Target, PTS sugar transporter subunit IIA from Vagococcus fluvialis (possibly one domain of it): MEIPTMTTQEEVVETEVVTESAHVSFDISSVATGTLIPIEEVEDDVFSQKMMGEGFAVNPDENKEVVSPVSGVVTSVFPSLHAIGLETAEGLEVLVHMGLDTVQMKEKAFDVKVAVGETVEQGQLLAHANWDLVVSENKGTTIVVVFTNSQKTESFTLNHTGAVNLGDKVGTIKM
Starting binder, a nanobody: QVQLQESGGGLVQAGGSLRLSCAASGNIDDLPVMGWYRQAPGKEREFVAAINLNGKTVYADSVKGRFTISRDNAKNTVYLQMNSLKPEDTAVYYCASDGKRYWGQGTQVTVSS

Predicted starting complex, target first:
Amino acid sequence: MEIPTMTTQEEVVETEVVTESAHVSFDISSVATGTLIPIEEVEDDVFSQKMMGEGFAVNPDENKEVVSPVSGVVTSVFPSLHAIGLETAEGLEVLVHMGLDTVQMKEKAFDVKVAVGETVEQGQLLAHANWDLVVSENKGTTIVVVFTNSQKTESFTLNHTGAVNLGDKVGTIKM
Amino acid sequence: QVQLQESGGGLVQAGGSLRLSCAASGNIDDLPVMGWYRQAPGKEREFVAAINLNGKTVYADSVKGRFTISRDNAKNTVYLQMNSLKPEDTAVYYCASDGKRYWGQGTQVTVSS
């Protein structure tokens, strides 16, 4: 009777790698359909210089849907409805910031579909955005995703830039 | 809940200096970025400077080399040292935090020729 045991070399190597990196890893997904860019390319110095933490951004196409990049709990919805805070089970704090300088808009461009305390799944609808209204008030439409406690993570790796659909896996957090 | 209170504004001659303070009446340890914005009459509010918990700073090009932002977490206070002031710096200056979630009421800075 063969009891399937992993080969000693593979088991030892895999165990040492897994044990030495005994951190929780999980995927991050795109919040919108459009063009994904590294956070350094955002046209806002606070975001692009990572003052708010590691992250990425998406320049959305005409699609109005903004979805959650993670599974977690909604921790905040900003009064101007332009930003939504989330916290994952692993303790990652995520801010989804819709547009640039959109807190200053005269009319509300975002119809937030979630409430503080709600549990959301990765890819779940967070908001509908009126990008035409954002443009009409001369604001940027870039959606910025920042990990506001990223100093507590071991790493964030962005695996994709360019064309993306909402919900596509685009990076990995290692806690 | 954080409340922000600016002070230190006033009238100053061109070339002069002012130091603005922003006192927070709550715990700012959870606020990774504090910053200053300004709004001149008839213009949109614009970014001036920001500082994060690690002391990294960012400045608008128009103030780089003249303004210095700092923070004293023990005093829950952020400062803006403004040197070599120009009439173009005339504005209401606002303190802001947490992705611009919390704003103070503003302090007037007027730079005369």

Both chains are numbered sequentially. Every structure and outcome here is computed, not measured; the binding effects are plausible, but they remain predictions.

The modelled site centres on the target's Met51 and Met52, with Asp45, Val46 and Gln49 alongside and Phe78 and Asp101 further out. In the starting binder, Val33 in CDR1 lies against both methionines. In CDR2, Asn52 touches Met51, Lys56 touches Met51 and hydrogen-bonds to the backbone of Gln49, and Val58 covers Asp45, Gln49 and Met51. In CDR3, Lys100 forms a salt bridge with Asp101 and Arg101 rests on Phe78. From the framework, Glu44 pairs with Lys139 and the binder's Phe47 meets Val46.

Q: What happens when valine 33 to aspartate is combined with isoleucine 51 to leucine?
A: The modelled interface deteriorates badly, and the starting binder remains the running best. Val33 sits on Met51 and Met52, while Ile51 only grazes Met51; with both substitutions the model finds no reliable placement. A charged aspartate probably suits the greasy methionines poorly, though the pair cannot be separated.

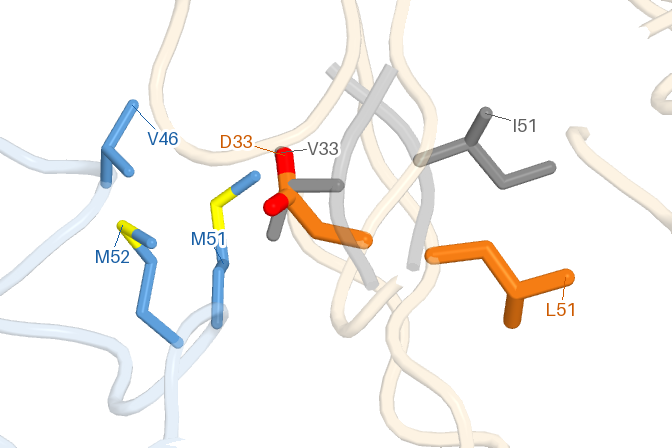
Close-up of valine 33 to aspartate and isoleucine 51 to leucine, with the old side chains gray, the new ones orange and the target's Val46, Met51 and Met52 blue. Each close-up shows one of several predicted models, with close polar atoms joined by dashes; the text counts only contacts that most of the models share.

Q: In CDR2, how does valine 58 to isoleucine fare?
A: It is predicted to bind much better, and it becomes the running best. Ile58 keeps the contacts of Val58 with Asp45, Gln49 and Met51, perhaps filling the space more fully with its larger side chain. Val33 now also reaches Val46, and Arg101 trades Phe78 for Val103. The gain comes despite losing the Glu44 salt bridge with Lys139 and the binder Phe47 contact with Val46.

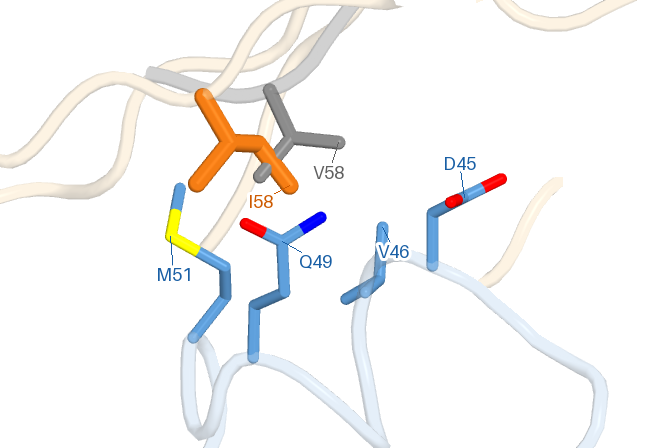
Close-up of valine 58 to isoleucine, with the target's Asp45, Val46, Gln49 and Met51.

Q: What if proline 32 to tyrosine and lysine 56 to proline are made together?
A: A large predicted loss follows, so neither is kept. Pro32 touches Met52, and Lys56 holds Met51 and the backbone of Gln49. The new pair leaves the model without a dependable pose. Proline cannot replace lysine's side-chain hydrogen bond, which may contribute, but tyrosine's share is unknown.

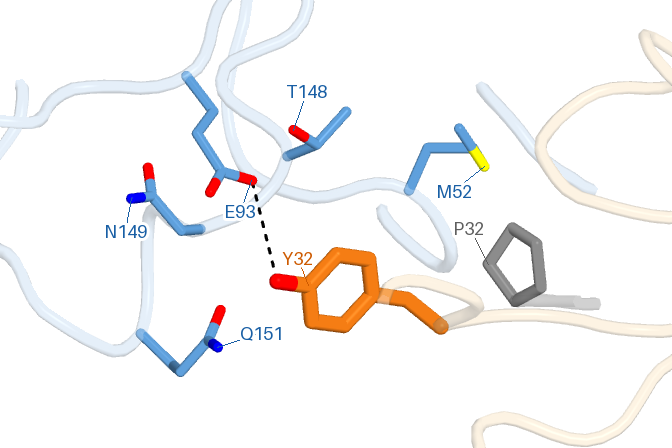
Close-up of proline 32 to tyrosine, with the target's Met52, Glu93, Thr148, Asn149 and Gln151.

Q: Does aspartate 30 to asparagine, with isoleucine 58 to leucine, change the outlook?
A: This variant is expected to reduce affinity sharply, and Asp30 and Ile58 stay. Asp30 has no steady contact, whereas Asn30 hydrogen-bonds to Glu93. Leu58 keeps Ile58's neighbours and adds Val46. The pose shifts, however, and Pro32 leaves Met52 while Val33 leaves Val46. The contacts at the two substituted positions do not explain the loss.

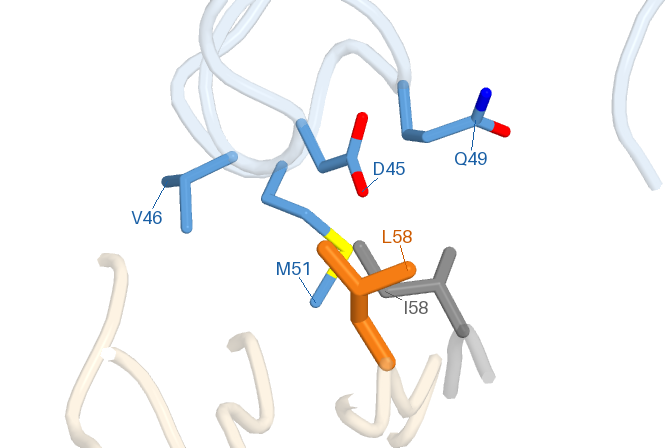
Close-up of isoleucine 58 to leucine, with the target's Asp45, Val46, Gln49 and Met51.

Q: And in CDR3, glycine 99 to proline with arginine 101 to serine?
A: The modelled interaction gets stronger, and both substitutions are carried forward. Gly99 merely brushes Val103, while Pro99 rests on the target's Phe47. Arg101 gives up Pro79 and Val103, and Ser101 hydrogen-bonds to His82 instead, a plausible partner for a small polar side chain. How the benefit divides between them is unknown.

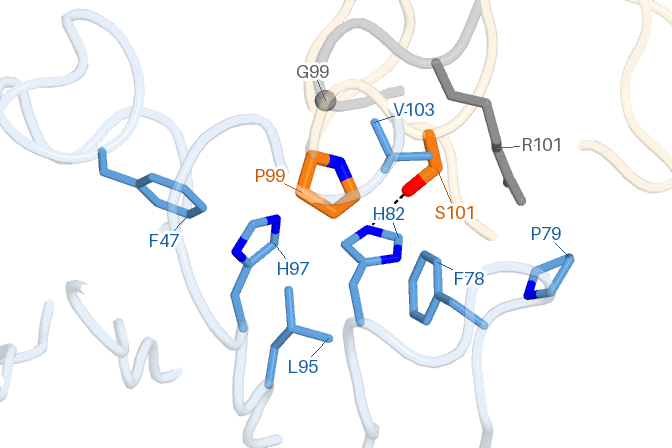
Close-up of glycine 99 to proline and arginine 101 to serine, with the target's Phe47, Phe78, Pro79, His82, Leu95, His97 and Val103.

Q: How do proline 32 to valine and leucine 53 to arginine perform as a pair?
A: They bring a large predicted gain and join the running best. Val32 keeps Met52 and adds Thr148. Leu53 has no steady contact, but Arg53 forms a salt bridge with Glu93, as opposite charges allow, and its side chain hydrogen-bonds to the backbone of Thr148. Elsewhere, the binder's Phe47 regains Val46 and Tyr102 settles on Phe78 and Pro79. Neither substitution can claim the gain alone.

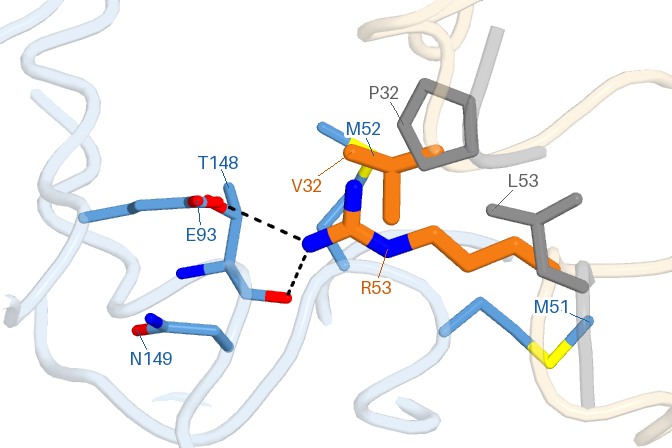
Close-up of proline 32 to valine and leucine 53 to arginine, with the target's Met51, Met52, Glu93, Thr148 and Asn149.

Q: Can arginine 53 to histidine and lysine 56 to arginine replace the current pair?
A: Predicted affinity is essentially unchanged, so the running best stands. His53 keeps the hydrogen bond to the Thr148 backbone but loses the Glu93 salt bridge. Arg56 preserves both contacts of Lys56, consistent with its similar charge and polarity. Ile58 also loses Val46, apparently without a net penalty.

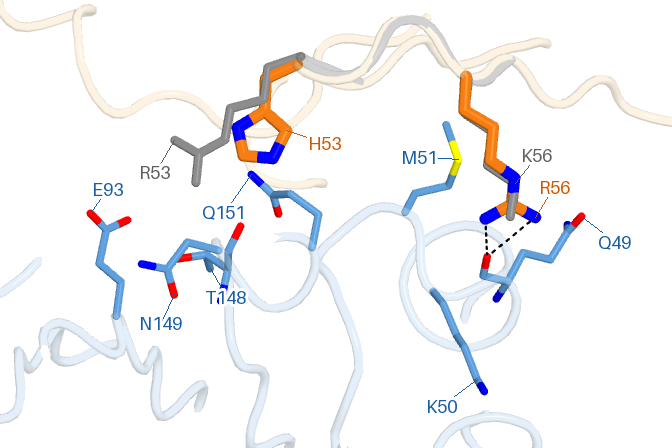
Close-up of arginine 53 to histidine and lysine 56 to arginine, with the target's Gln49, Lys50, Met51, Glu93, Thr148, Asn149 and Gln151.

Q: What do two aromatics do, valine 32 to phenylalanine and lysine 56 to phenylalanine?
A: The variant is predicted to bind worse and is set aside. Phe32 retains Met52 and Thr148. Phe56 only skims Met51 and drops the hydrogen bond to the Gln49 backbone, which its nonpolar side chain cannot make; that likely hurts. The salt bridge from Arg53 to Glu93 disappears too.

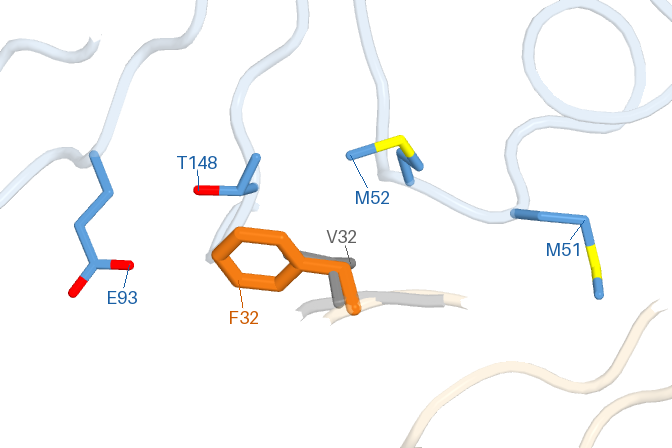
Close-up of valine 32 to phenylalanine, with the target's Met51, Met52, Glu93 and Thr148.

Q: What about asparagine 52 to aspartate alongside arginine 53 to threonine?
A: A predicted loss results, and the running best is retained. Asn52 rests on Met51 and hydrogen-bonds to its backbone through the side chain; Asp52 scarcely makes contact. Thr53 reaches nothing steadily, and being uncharged it cannot restore the salt bridge with Glu93, a likely part of the cost.

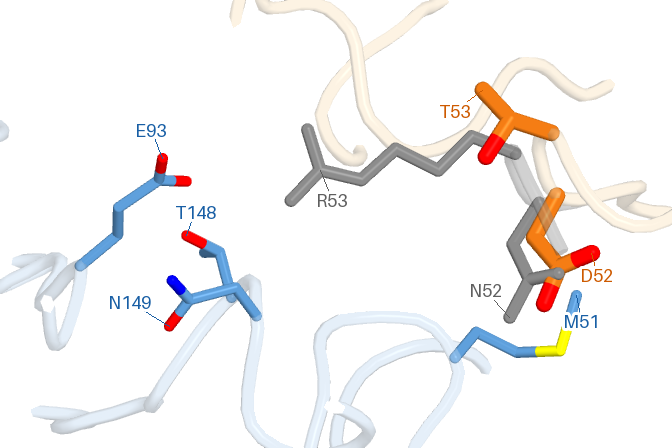
Close-up of asparagine 52 to aspartate and arginine 53 to threonine, with the target's Met51, Glu93, Thr148 and Asn149.

Q: Where do asparagine 52 to phenylalanine and serine 101 to isoleucine lead?
A: The modelled interface deteriorates greatly, and both are dropped. The binder adopts a different pose. Phe52 meets Val46 instead of Met51, and Ile101 touches Ser76 and Phe78 but loses Ser101's hydrogen bond to His82. Neither new side chain can form hydrogen bonds, which may explain part of the loss.

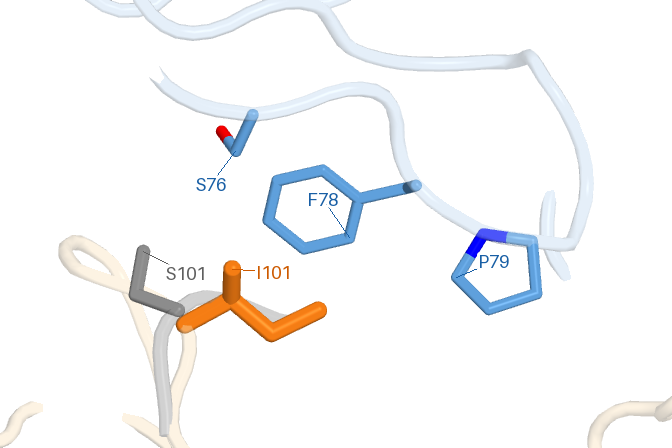
Close-up of serine 101 to isoleucine, with the old binder laid onto the new pose and the target's Ser76, Phe78 and Pro79.

Q: On its own, what does aspartate 98 to leucine do?
A: It is expected to reduce affinity strongly, so Asp98 remains. Asp98 lies against Met52, whereas Leu98 turns to Val46. The binder's Phe47 loses Asp45 and Val46, and Pro99 moves from Val46 to Phe78, which Lys100 also touches. Leucine may be crowding its neighbours off Val46.

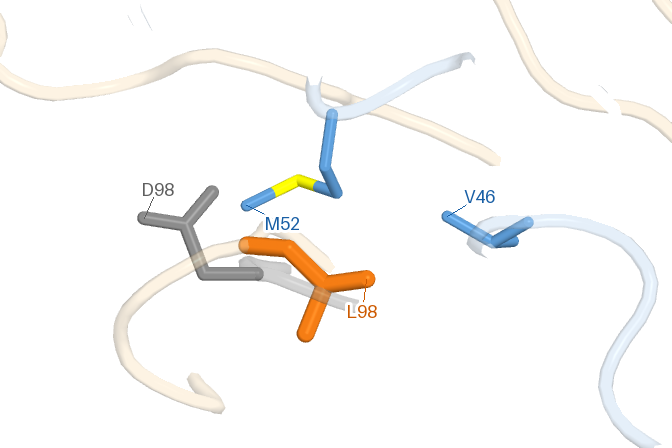
Close-up of aspartate 98 to leucine, with the target's Val46 and Met52.

Q: Is there room for valine 33 to phenylalanine together with tyrosine 102 to leucine?
A: The modelled interaction gets weaker, and the running best does not change. Phe33 keeps Val46 and Met52 but loses Met51. Leu102, lacking tyrosine's aromatic ring, no longer holds Phe78 and Pro79, a plausible cost. Pro99 moves from Val46 to Phe78 and His97, Ile58 loses Val46, and Asp98 loses Met52.

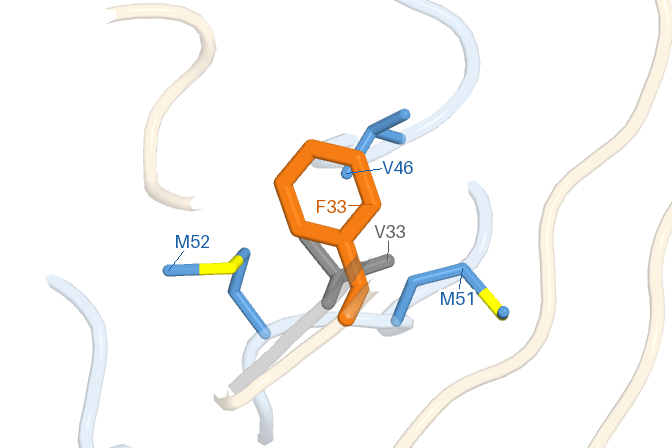
Close-up of valine 33 to phenylalanine, with the target's Val46, Met51 and Met52.

Q: How does arginine 53 to leucine combine with proline 99 to phenylalanine?
A: This variant is predicted to bind far worse and is not adopted. Phe99 touches more of the target, namely Phe47, Met52, Phe78, Leu95 and His97, but Leu53 has no steady contact. Without a charge, it cannot pair with Glu93, probably one source of the loss. Val32 also leaves Thr148, the binder's Phe47 leaves Val46, and Asp98 leaves Met52.

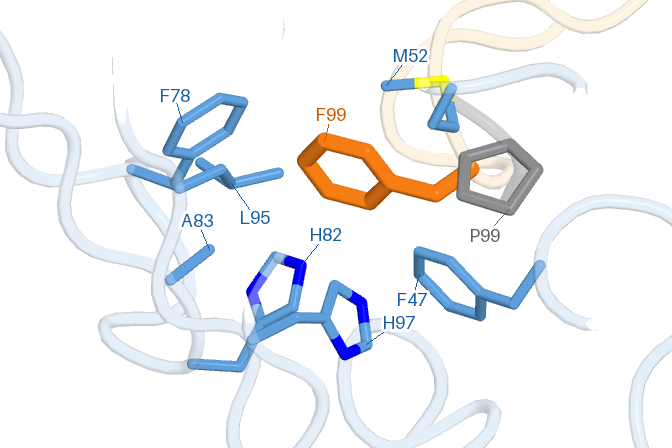
Close-up of proline 99 to phenylalanine, with the target's Phe47, Met52, Phe78, His82, Ala83, Leu95 and His97.

Q: What follows from valine 33 to alanine plus lysine 100 to leucine?
A: There is a severe predicted loss, and neither substitution is kept. Ala33 only grazes the two methionines. Lys100 forms salt bridges with Asp44 and Asp101; Leu100 merely rests on Asp101. Losing a positive charge facing two aspartates is a likely contributor, although Ala33 changes at the same time.

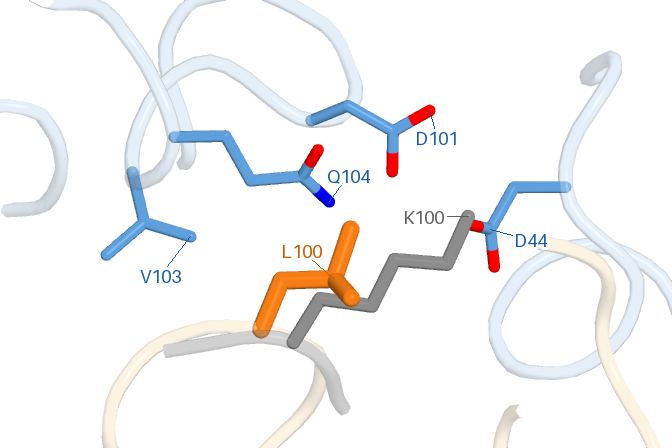
Close-up of lysine 100 to leucine, with the target's Asp44, Asp101, Val103 and Gln104.

Q: Would isoleucine 51 to tryptophan and proline 99 to isoleucine help?
A: Affinity is expected to drop, leaving the running best in place. Trp51 touches Met51 as lightly as Ile51 does. Ile99 keeps the target's Phe47 and gains Phe78, His82 and His97, but loses Val46. The binder's Phe47 and Ile58 lose Val46 as well, and Ser101 loses its hydrogen bond to His82, possibly because the bulkier Ile99 intrudes there.

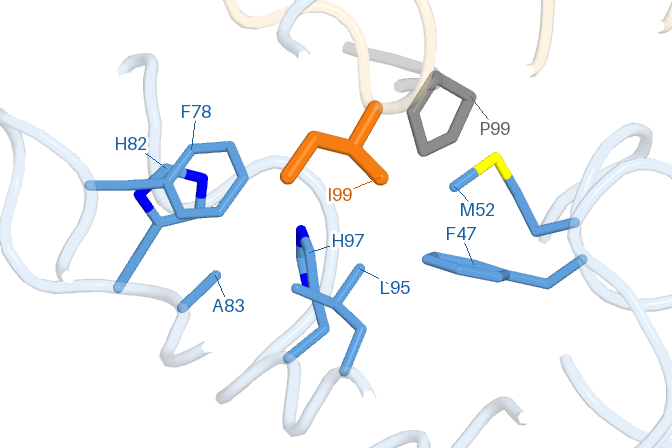
Close-up of proline 99 to isoleucine, with the target's Phe47, Met52, Phe78, His82, Ala83, Leu95 and His97.

Q: Finally, what do valine 32 to isoleucine and valine 33 to alanine do together?
A: Predicted binding is about the same, so the running best is not replaced. Ile32 keeps Met52 and Thr148, as a similar greasy side chain might. Ala33 only brushes Val46, Met51 and Met52, yet no net loss appears; whether Ile32 compensates is unclear.

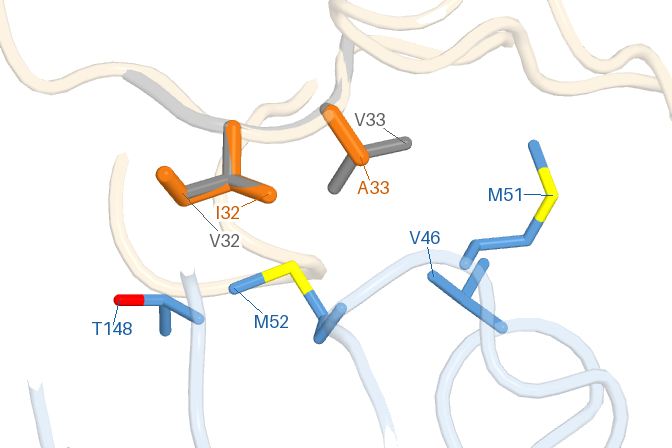
Close-up of valine 32 to isoleucine and valine 33 to alanine, with the target's Val46, Met51, Met52 and Thr148.

Q: Which design is the overall best?
A: It is the one carrying valine 32, arginine 53, isoleucine 58, proline 99 and serine 101, with a large predicted gain over the start.
Final binder: QVQLQESGGGLVQAGGSLRLSCAASGNIDDLVVMGWYRQAPGKEREFVAAINRNGKTIYADSVKGRFTISRDNAKNTVYLQMNSLKPEDTAVYYCASDPKSYWGQGTQVTVSS

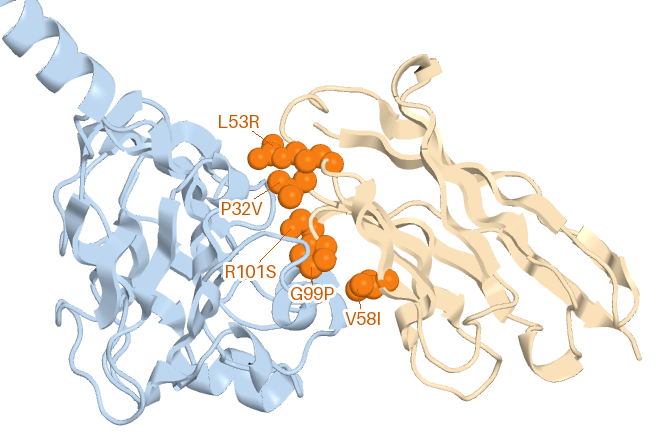
The whole final complex, with the target pale blue, the binder pale orange and the side chains that differ from the start as orange spheres.

Q: What does this target want from a binder?
A: The predictions favor a compact greasy side chain at 32 and isoleucine at 58, against the methionine patch. Position 58 gives the clearest lesson: valine to isoleucine, tested alone, helps greatly. Leucine there fares badly, though alongside another substitution. Position 33 appears to tolerate alanine beside Ile32, while aspartate and phenylalanine appear only in losing pairs.

Polar contacts matter around that patch. Asn52 and a lysine or arginine at 56 suit the exposed backbone of Met51 and Gln49. At 53, arginine can reach Glu93 and Thr148, but histidine does about as well, so the salt bridge may not be essential. In CDR3, Asp98 is worth keeping, since leucine alone is very costly. Lys100 suits the acidic Asp44 and Asp101, Pro99 fits better than the bulkier side chains tried, Ser101 can pair with His82, and Tyr102 covers Phe78 and Pro79. Most of these CDR3 lessons come from paired substitutions and stay tentative.

What to avoid is trading these polar or charged groups for greasy bulk: added contacts at 98 or 99 do not bring better predicted binding.